# Fitting a helical minibinder to an Enterovirga receiver domain

How do you cover a greasy patch of protein surface when charged side chains surround it? Burying hydrocarbon generally pays, but pulling a charge out of water is costly unless it finds a partner. That is the problem posed by this site on a response regulator receiver domain-containing protein from Enterovirga. All structures and binding outcomes here are predictions drawn from modeled interfaces, not measurements.

Target sequence: MARQLTVLLVASDGLTRQITANGLAMYGYEPILAKDGVEAMVALTGETRIDILVVDADLGGDIPGVEVAKAARLRNPRIDVIYTSRMPFRIPEGAKVKGAPSIRTPYQPQQIVGMISELRHRGGGSDDYARRVA

Starting binder, 75 residues: DLEKISRRRSLRGLKNPEAGENFISLYGALIELKIEEGKLSGEEIEELFKRGRRVIKKAFERAREVVKEEEEEEQ

Predicted complex (target, then binder):
């Protein structure tokens, strides 16, 4: 992979967005930031292809985080998704897109980077079709 | 900083007519998916459409605000 991977990071907490984005950039990812579901949807329709979505499943408002993930898979069926949540066990399994792990907040950026690496490793040698169907 | 630049770039992009059409289309597809998956009452469906109009309005208002902010900063 010669192309830099782009990560859409959707989180309402500004400090979390800054710290996580800086960490992603340090590990060679291009972060795109959204403070809520509206901005996330806008970013998903932009010209920049988004390879990974990291989305706060606790995100409220007009477009909940689980709906952002569904929209991401409609836009790019191959997109990798990571949920973040204060209580990941409370995210209804039926509400999540397939193949999307969760990380408990608060987290360190290295946890996101590690999860991305694991997802990309599995995706490179496994059945991508099953992961793209939401 | 990184956040301000990134968020403004995404929002400013909506002024491109093709990007605006893509946004509306994606959100419409999401609404259709929710209707197909849920056994929604007529009231729930009406709320989805009201929310959809609000989402679209909010997105374009924010795009307009970004353009104004950037123009003021260039002075």
């Amino acid at each position: 992979m010669a192309r830099q991977l782009t990560v859409l990071l959707v989180a309402s907490d500004g400090l979390t967005r800054q710290i996580t984005a800086n960490g992603l950039a340090m590990y060679g990812y291009e972060p795109i930031l959204a403070k809520d579901g509206v901005e996330a949807m806008v970013a998903l329709t932009g010209e920049t292809r988004i390879d990974i979505l990291v989305v706060d499943a606790d995100l409220g408002g007009d477009i909940p985080g689980v709906e952002v993930a569904k929209a991401a898979r409609l836009r790019n069926p191959r997109i990798d998704v990571i949920y973040t949540s204060r209580m990941p066990f409370r995210i209804p399994e039926g509400a999540k897109v397939k193949g999307a792990p969760s990380i408990r907040t608060p987290y360190q950026p290295q946890q996101i980077v590690g999860m991305i690496s694991e997802l990309r490793h599995r995706g490179g040698g496994s059945d991508d079709y099953a992961r793209r169907v939401a | 900083d990184l956040e301000k630049i990134s968020r403004r770039r995404s929002l400013r992009g909506l002024k491109n007519p093709e990007a605006g059409e893509n946004f509306i289309s994606l959100y419409g597809a999401l609404i259709e998916l929710k209707i197909e998956e849920g056994k929604l009452s007529g009231e729930e469906i009406e709320e989805l459409f009201k929310r959809g109009r609000r989402v679209i309005k909010k997105a374009f208002e924010r795009a307009r605000e970004v353009v104004k902010e950037e123009e003021e900063e260039e002075q």

The binder's three helices surround target Met41 and Val42. Helix 1 reaches toward target Arg17 and Glu39, helix 2 toward Glu67 and Lys70, and helix 3 toward Asp62. A script picks the mutations, always in the binder, and each candidate is compared with the template, the best design up to that point.

## 1. p.Glu3Arg/p.Arg54Lys

Glu3 in helix 1 forms a salt bridge with target Arg17 and touches Leu33, while Arg54 in helix 3 bridges to target Asp62. This variant's predicted bond with the target is weaker than the template's.

Arg3 hydrogen-bonds to target Gln18, but Lys54 finds no lasting partner. Both salt bridges are gone, which probably outweighs the new hydrogen bond.

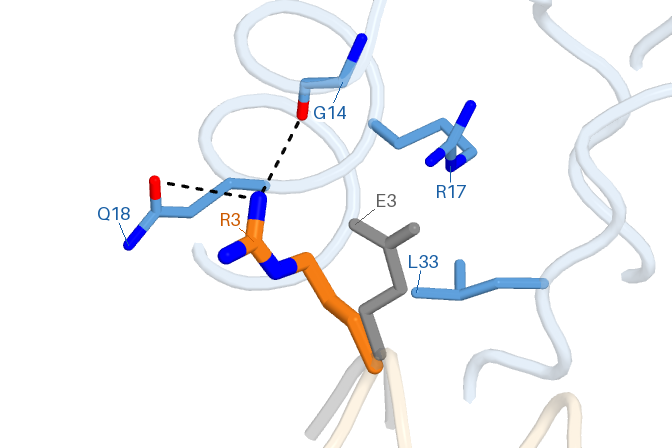
p.Glu3Arg near target Arg17, Gln18 and Leu33, with the old side chain gray, the new one orange and target residues blue. Throughout, dashed lines are the polar contacts of just the one model drawn; some don't hold up in repeat predictions, and the text doesn't count them.

## 2. p.Arg51Asn/p.Val55Tyr

In helix 3, Arg51 hydrogen-bonds to the backbone of target Asp62 and bridges to Glu67. Val55 rests against target Asp62 and Ile63. Predicted affinity is severely compromised.

Tyr55 adds target Val38 and its own hydrogen bond to the Asp62 backbone, but Asn51 disengages. A short, neutral amide seems a poor substitute for arginine beside two acids, though the tyrosine's bulk may also matter.

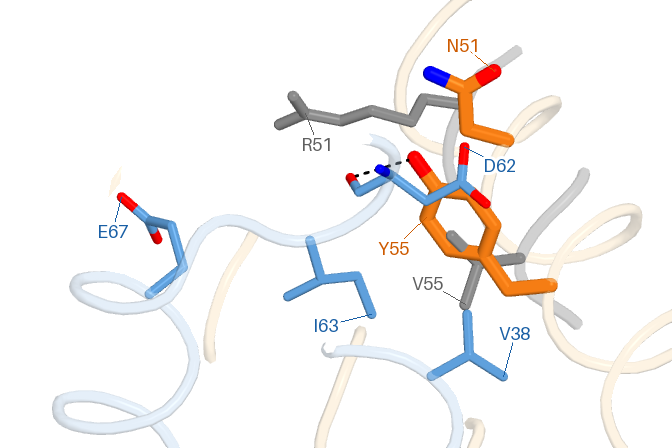
p.Arg51Asn/p.Val55Tyr with target Val38, Asp62, Ile63 and Glu67.

## 3. p.Leu14Val/p.Ala19Asn

Leu14 in helix 1 lies against target Val42, and Ala19 in helix 2 grazes target Thr45. Modeling places this candidate below the template.

Val14 still reaches Val42, and Asn19 meets target Gly46. Binder Arg7 loses some contacts, but nothing here clearly explains the drop.

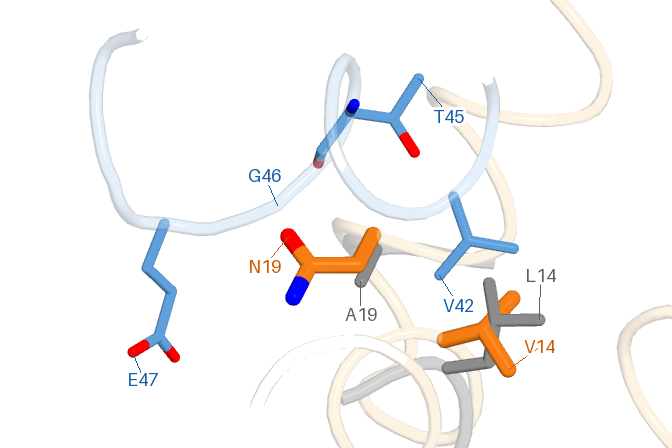
p.Leu14Val/p.Ala19Asn beside target Val42, Thr45, Gly46 and Glu47.

## 4. p.Glu3Phe/p.Arg7Glu

Glu3 pairs with target Arg17. Arg7, a helical turn away, bridges to target Glu39 while sitting near the like charges of Arg17 and Lys35. With these mutations, engagement will likely be badly impaired.

Phe3 lies against target Arg17, Gln18 and Leu33. Glu7 takes over the Arg17 bridge, abandoning Glu39, and binder Ser6 loses its backbone hydrogen bond to target Leu33. Relieving the repulsion apparently does not repay those losses.

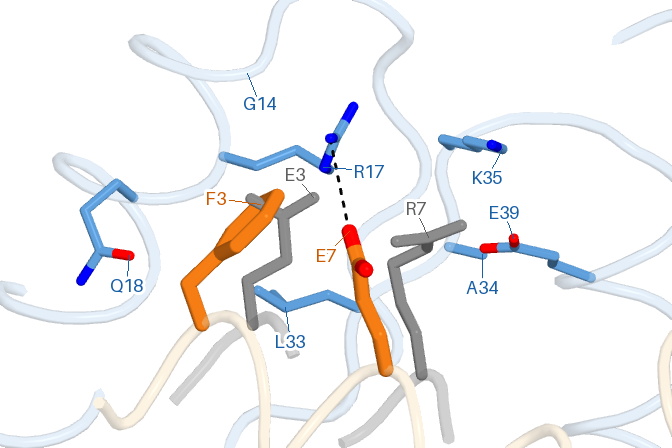
p.Glu3Phe/p.Arg7Glu among target Arg17, Gln18, Leu33, Lys35 and Glu39.

## 5. p.Arg9Met/p.Glu37Asp

Arg9 in helix 1 has no regular target partner, while Glu37 in helix 2 bridges to target Lys70. Benchmarked against the template, this variant ranks lower for predicted binding.

Neither new residue engages, and binder Leu33 also loses Lys70. Aspartate keeps the charge but is one methylene shorter, so reach is a plausible problem.

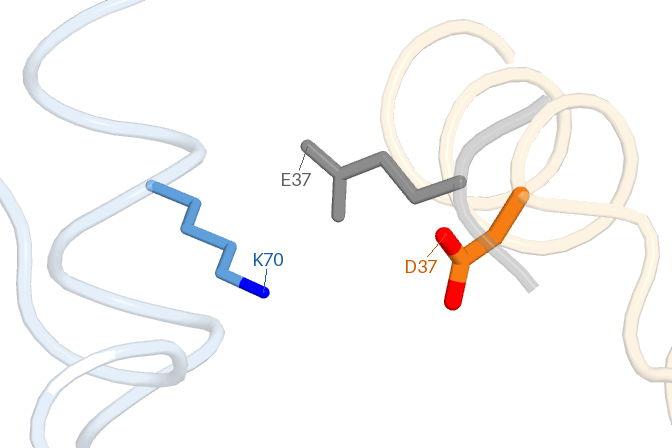
p.Glu37Asp and target Lys70.

## 6. p.Arg7Phe/p.Asn16His

Arg7 holds the bridge to target Glu39, and Asn16, in the loop after helix 1, brushes target Glu47. The modeled bond is much weaker than the template's.

His16 remains marginal. Phe7 touches Glu39 but cannot pair with its charge, and binder Arg62 loses its bridge to target Asp36. This acidic patch seems to need positive partners.

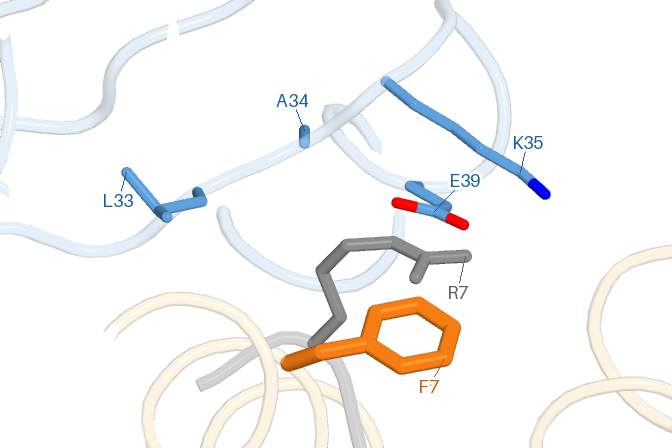
p.Arg7Phe with target Leu33, Ala34, Lys35 and Glu39.

## 7. p.Glu18Lys/p.Ile31Val

Both positions are in helix 2, and neither consistently touches the target. Predicted affinity is improved, so both mutations enter the template.

The new side chains also stay off the interface. Elsewhere, binder Val55 and Lys58 gain target Val38, and Arg7 moves clear of target Arg17. The helices may seat differently, or the more positive charge may suit this acid-rich site, but neither mutation can be credited alone.

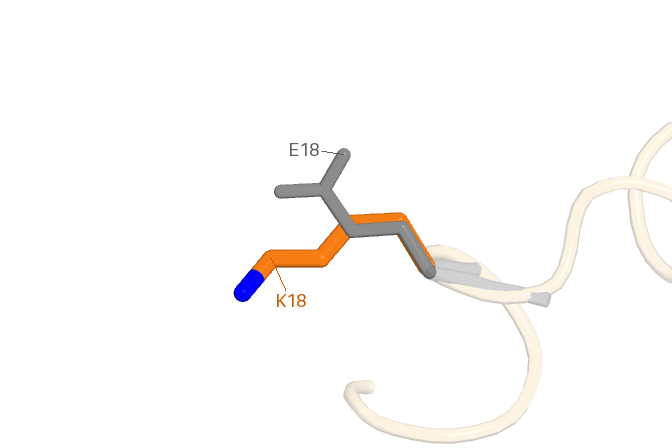
p.Glu18Lys, with no target residue close enough to draw.

## 8. p.Leu30His/p.Leu33Trp

In helix 2, Leu30 lightly contacts target Glu67, Lys70, Ala71 and Leu74, and binder Leu33 leans on Lys70. The calculation puts this pair far below the template.

His30 hydrogen-bonds to Glu67, and Trp33 keeps the Lys70 contact. However, binder Glu37 loses its Lys70 bridge and Leu26 loses target Ala71. The rings may be too bulky for these helices to nest as before.

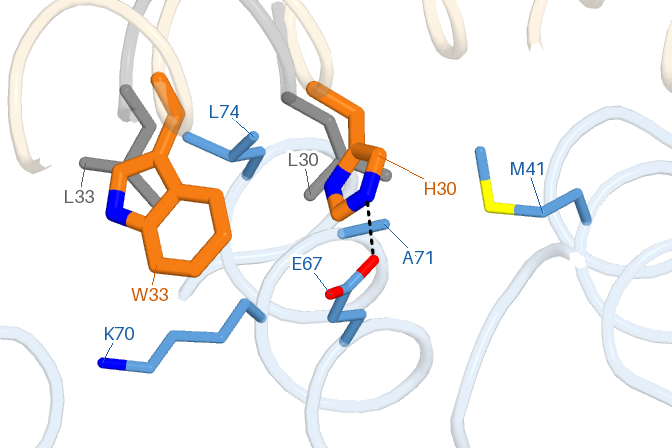
p.Leu30His/p.Leu33Trp facing target Met41, Glu67, Lys70, Ala71 and Leu74.

## 9. p.Ala19Pro/p.Lys34Leu

Ala19 skims target Thr45 near the start of helix 2, and Lys34 bridges to target Glu67. Engagement is expected to be severely impaired.

The model finds no reliable placement for the binder, so there are no new contacts to read. Proline restricts the backbone and could disturb the helix's start, but this pair cannot separate that from the lysine's removal.

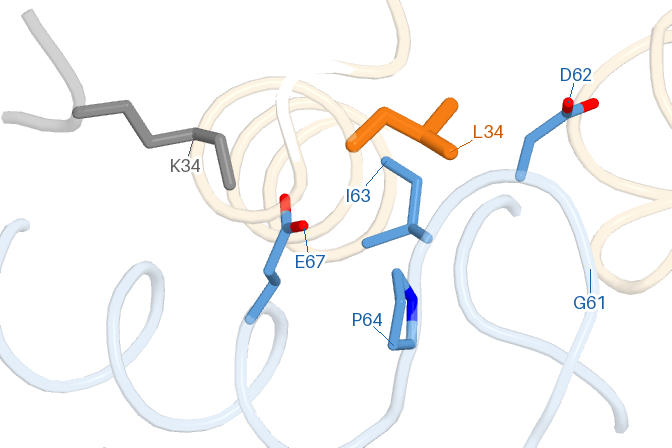
p.Lys34Leu, with the variant laid onto the earlier pose near target Asp62, Ile63, Pro64 and Glu67.

## 10. p.Leu11Val/p.Asn16Gln

Leu11 in helix 1 covers target Glu39 and Val42, while Asn16 only just reaches target Glu47. The variant ranks far below the template for predicted binding.

Gln16 gains a hydrogen bond to Glu47, but Val11 loses contact and binder Arg7 drops its Glu39 bridge. Valine is shorter and less comfortable in helices, which may loosen this stretch.

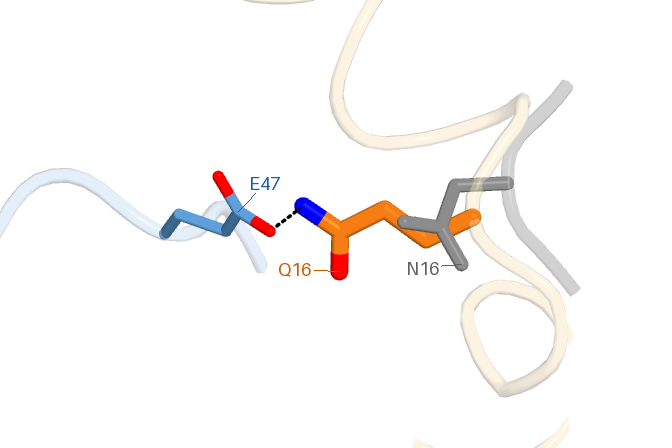
p.Asn16Gln and target Glu47.

## 11. p.Ser10Gln/p.Leu11Phe

In helix 1, Ser10 sits against target Ala43, and Leu11 against Glu39 and Val42. The computed bond is weaker than the template's.

Gln10 adds target Ile32 and Phe11 keeps both of leucine's partners, yet binder Phe23 loses target Thr45. The extra bulk may displace neighbors, suggesting that position 11 depends on shape as well as hydrophobicity.

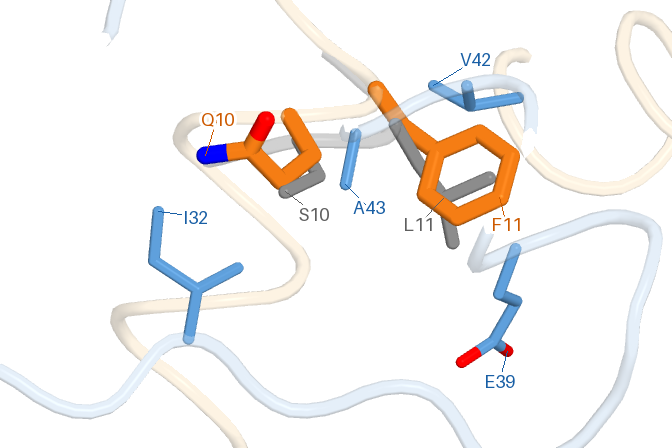
p.Ser10Gln/p.Leu11Phe against target Ile32, Glu39, Val42 and Ala43.

## 12. p.Leu14Phe/p.Lys34Leu

Leu14 contacts target Val42, and Lys34 pairs with target Glu67. Predicted affinity is heavily compromised.

Neither replacement holds a contact, and binder Phe23 loses target Thr45. The binder appears to shift its pose, so this may say more about the combination than about either side chain.

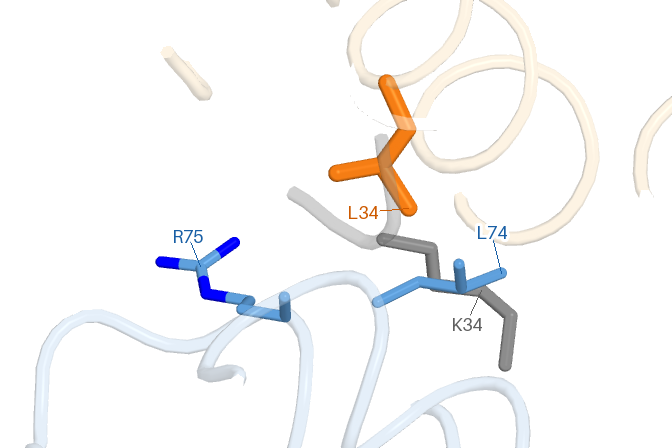
p.Lys34Leu near target Leu74 and Arg75, with the old binder laid onto the new pose.

## 13. p.Arg7Tyr/p.Arg9Lys

Arg7 bridges to target Glu39, and in the current template Arg9 bridges to target Glu30. Modeling places the variant well below the template.

Lys9 preserves its bridge and adds target Thr48. Tyr7 merely touches Glu39, and binder Arg51 loses target Glu67. As with glutamate and phenylalanine, the missing positive charge at position 7 is the likely cost.

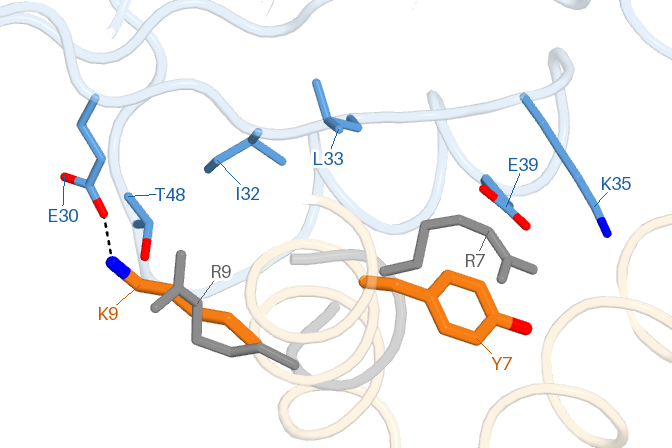
p.Arg7Tyr/p.Arg9Lys with target Glu30, Leu33, Lys35, Glu39 and Thr48.

## 14. p.Leu14Phe/p.Glu47Ala

Leu14 rests on target Val42, while binder Glu47 in helix 3 has no stable partner. Engagement will likely be preserved, and the template stays.

Phe14 keeps Val42, and Ala47 remains off the interface. Binder Ser6 gains a backbone hydrogen bond to target Pro31, while Phe23 loses target Thr45. Position 14 evidently can accommodate a ring.

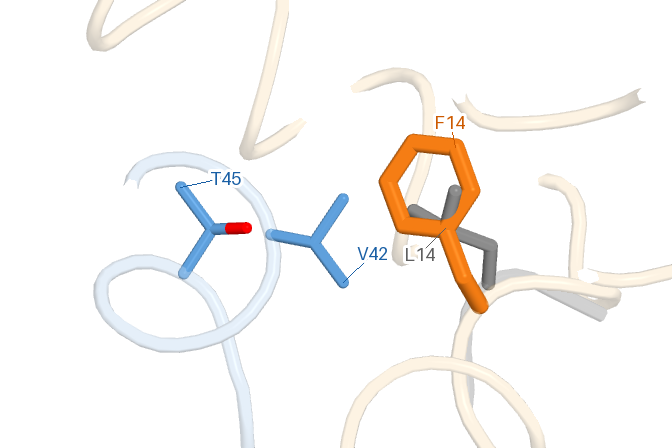
p.Leu14Phe beside target Val42 and Thr45.

## 15. p.Lys15Leu/p.Lys34Leu

Lys15, at the end of helix 1, makes no persistent target contact. Lys34 bridges to target Glu67. This variant ranks above the template for predicted binding, and both mutations are carried forward.

Leu15 stays off the target. Leu34 lies against Glu67, and binder Leu33 gains target Leu74. Closer nonpolar contact may repay the lost bridge, but Leu34 also appears in candidates 9 and 12, so its context seems to matter.

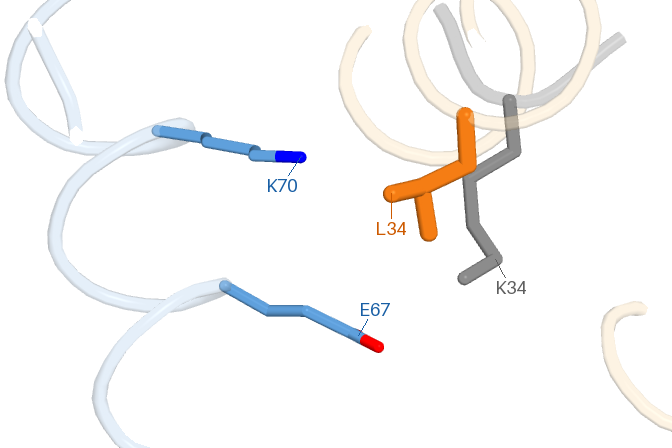
p.Lys34Leu with target Glu67 and Lys70.

## 16. p.Ser10Ile/p.Leu14Phe

Ser10 touches target Ala43, and Leu14 touches target Val42. The predicted bond is about as strong as that of the template, which is retained.

Ile10 adds target Glu39 and Phe14 keeps Val42, but binder Phe23 loses Val42 and Asn22 loses target Thr45. The larger side chains seem only to redistribute contact.

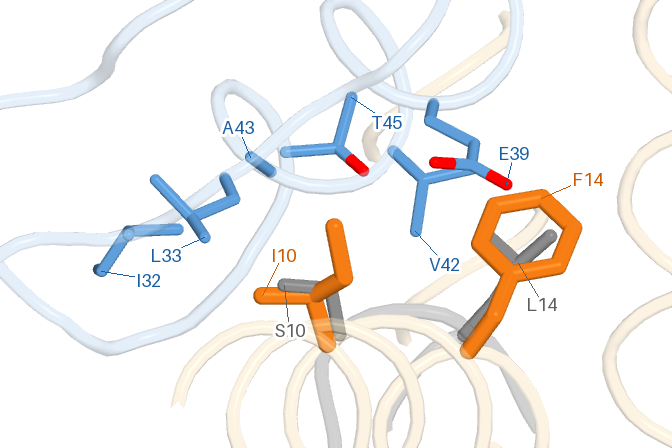
p.Ser10Ile/p.Leu14Phe near target Glu39, Val42, Ala43 and Thr45.

## 17. p.Leu14Phe/p.Glu32Lys

Leu14 meets target Val42, whereas Glu32 in helix 2 has no consistent partner. Predicted affinity is essentially unaltered, so neither mutation is kept.

Phe14 again holds Val42, and Lys32 makes no lasting contact. Unlike in candidate 7, a glutamate-to-lysine swap brings no gain, which argues against net charge being enough.

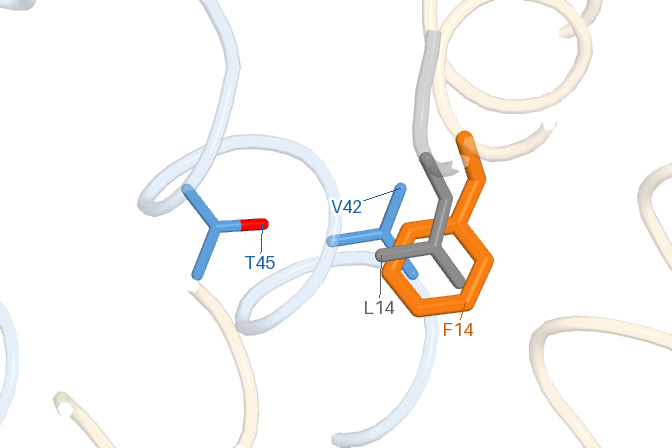
p.Leu14Phe next to target Val42 and Thr45.

## 18. p.Leu14Phe/p.Ala19Pro

Leu14 sits on target Val42, and Ala19 lies at the fringe of target Thr45. The calculation puts this candidate far below the template.

No dependable binding arrangement emerges. Phe14 is tolerated in candidates 14, 16 and 17, while both Pro19 variants lack a clear pose, making proline the stronger suspect.

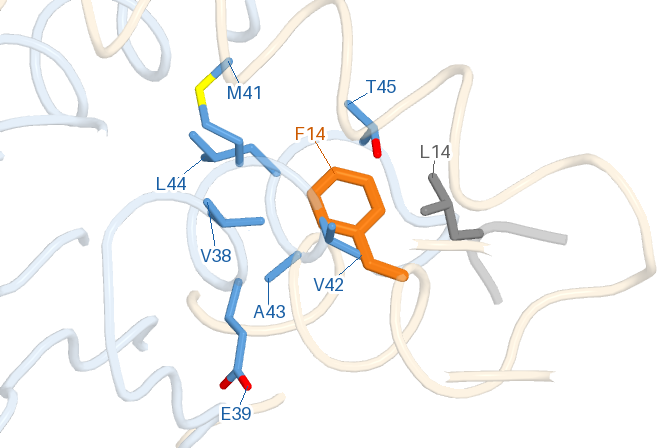
p.Leu14Phe, with the variant laid onto the earlier pose near target Met41, Val42, Ala43 and Thr45.

## 19. p.Ser10Ile/p.Gly20Gln

Ser10 contacts target Ala43, and Gly20 in helix 2 lies off the interface. Engagement is expected to be preserved, leaving the template unchanged.

Ile10 again touches target Glu39 and Ala43, while Gln20 finds no partner. Binder Lys58 gains target Val38 and Leu11 loses Val42, plausibly an even trade.

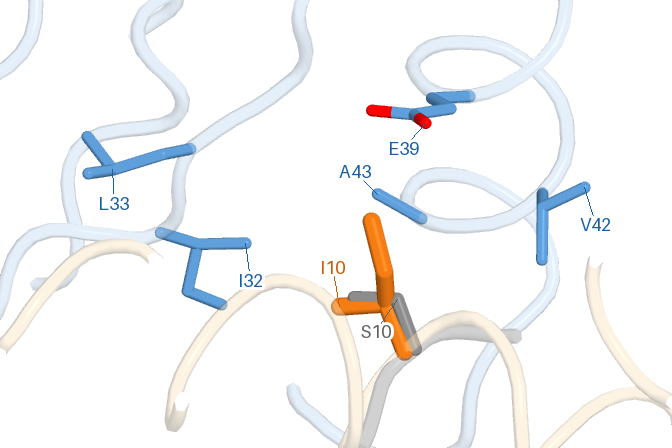
p.Ser10Ile among target Ile32, Leu33, Glu39, Val42 and Ala43.

## What the target wants

The best design is candidate 15, which carries p.Lys15Leu/p.Glu18Lys/p.Ile31Val/p.Lys34Leu. Its interface is confidently modeled, and its predicted binding is far better than the starting binder's.

Final sequence: DLEKISRRRSLRGLLNPKAGENFISLYGALVELLIEEGKLSGEEIEELFKRGRRVIKKAFERAREVVKEEEEEEQ

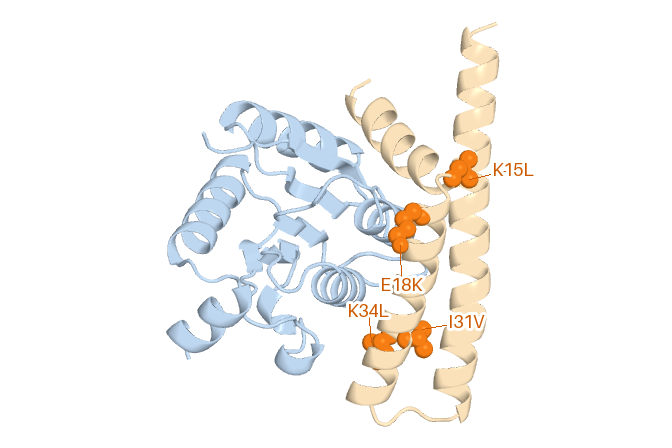
The final complex, with the target pale blue, the binder pale orange and side chains that differ from the start as orange spheres.

The predictions favor a nonpolar center. Binder Leu11, Leu14, Phe23, Leu26 and Tyr27 cover the patch around target Met41 and Val42, although the last three are never varied. Leucine looks best at position 11, while position 14 usually accepts phenylalanine and position 10 accepts isoleucine. Leucines at 30, 33 and 34 continue the surface along target Glu67, Lys70 and Leu74, with Leu34 favored alongside Leu15.

Around that center, the predictions favor long, complementary charges. Binder Glu3 and Glu37 pair with target Arg17 and Lys70. Binder Arg7 and Arg62 serve target Glu39 and Asp36, while Arg51, Arg54 and Lys58 gather around target Asp62, with Arg51 also reaching Glu67.

Mutations always come in pairs here, so the cautions are inferences. The models disfavor removing the positive charge at 7 or 51, shortening Glu37, putting rings at 30 and 33 together, and placing proline at 19. Above all, they disfavor gaining a local contact at the cost of how the three helices sit on the target.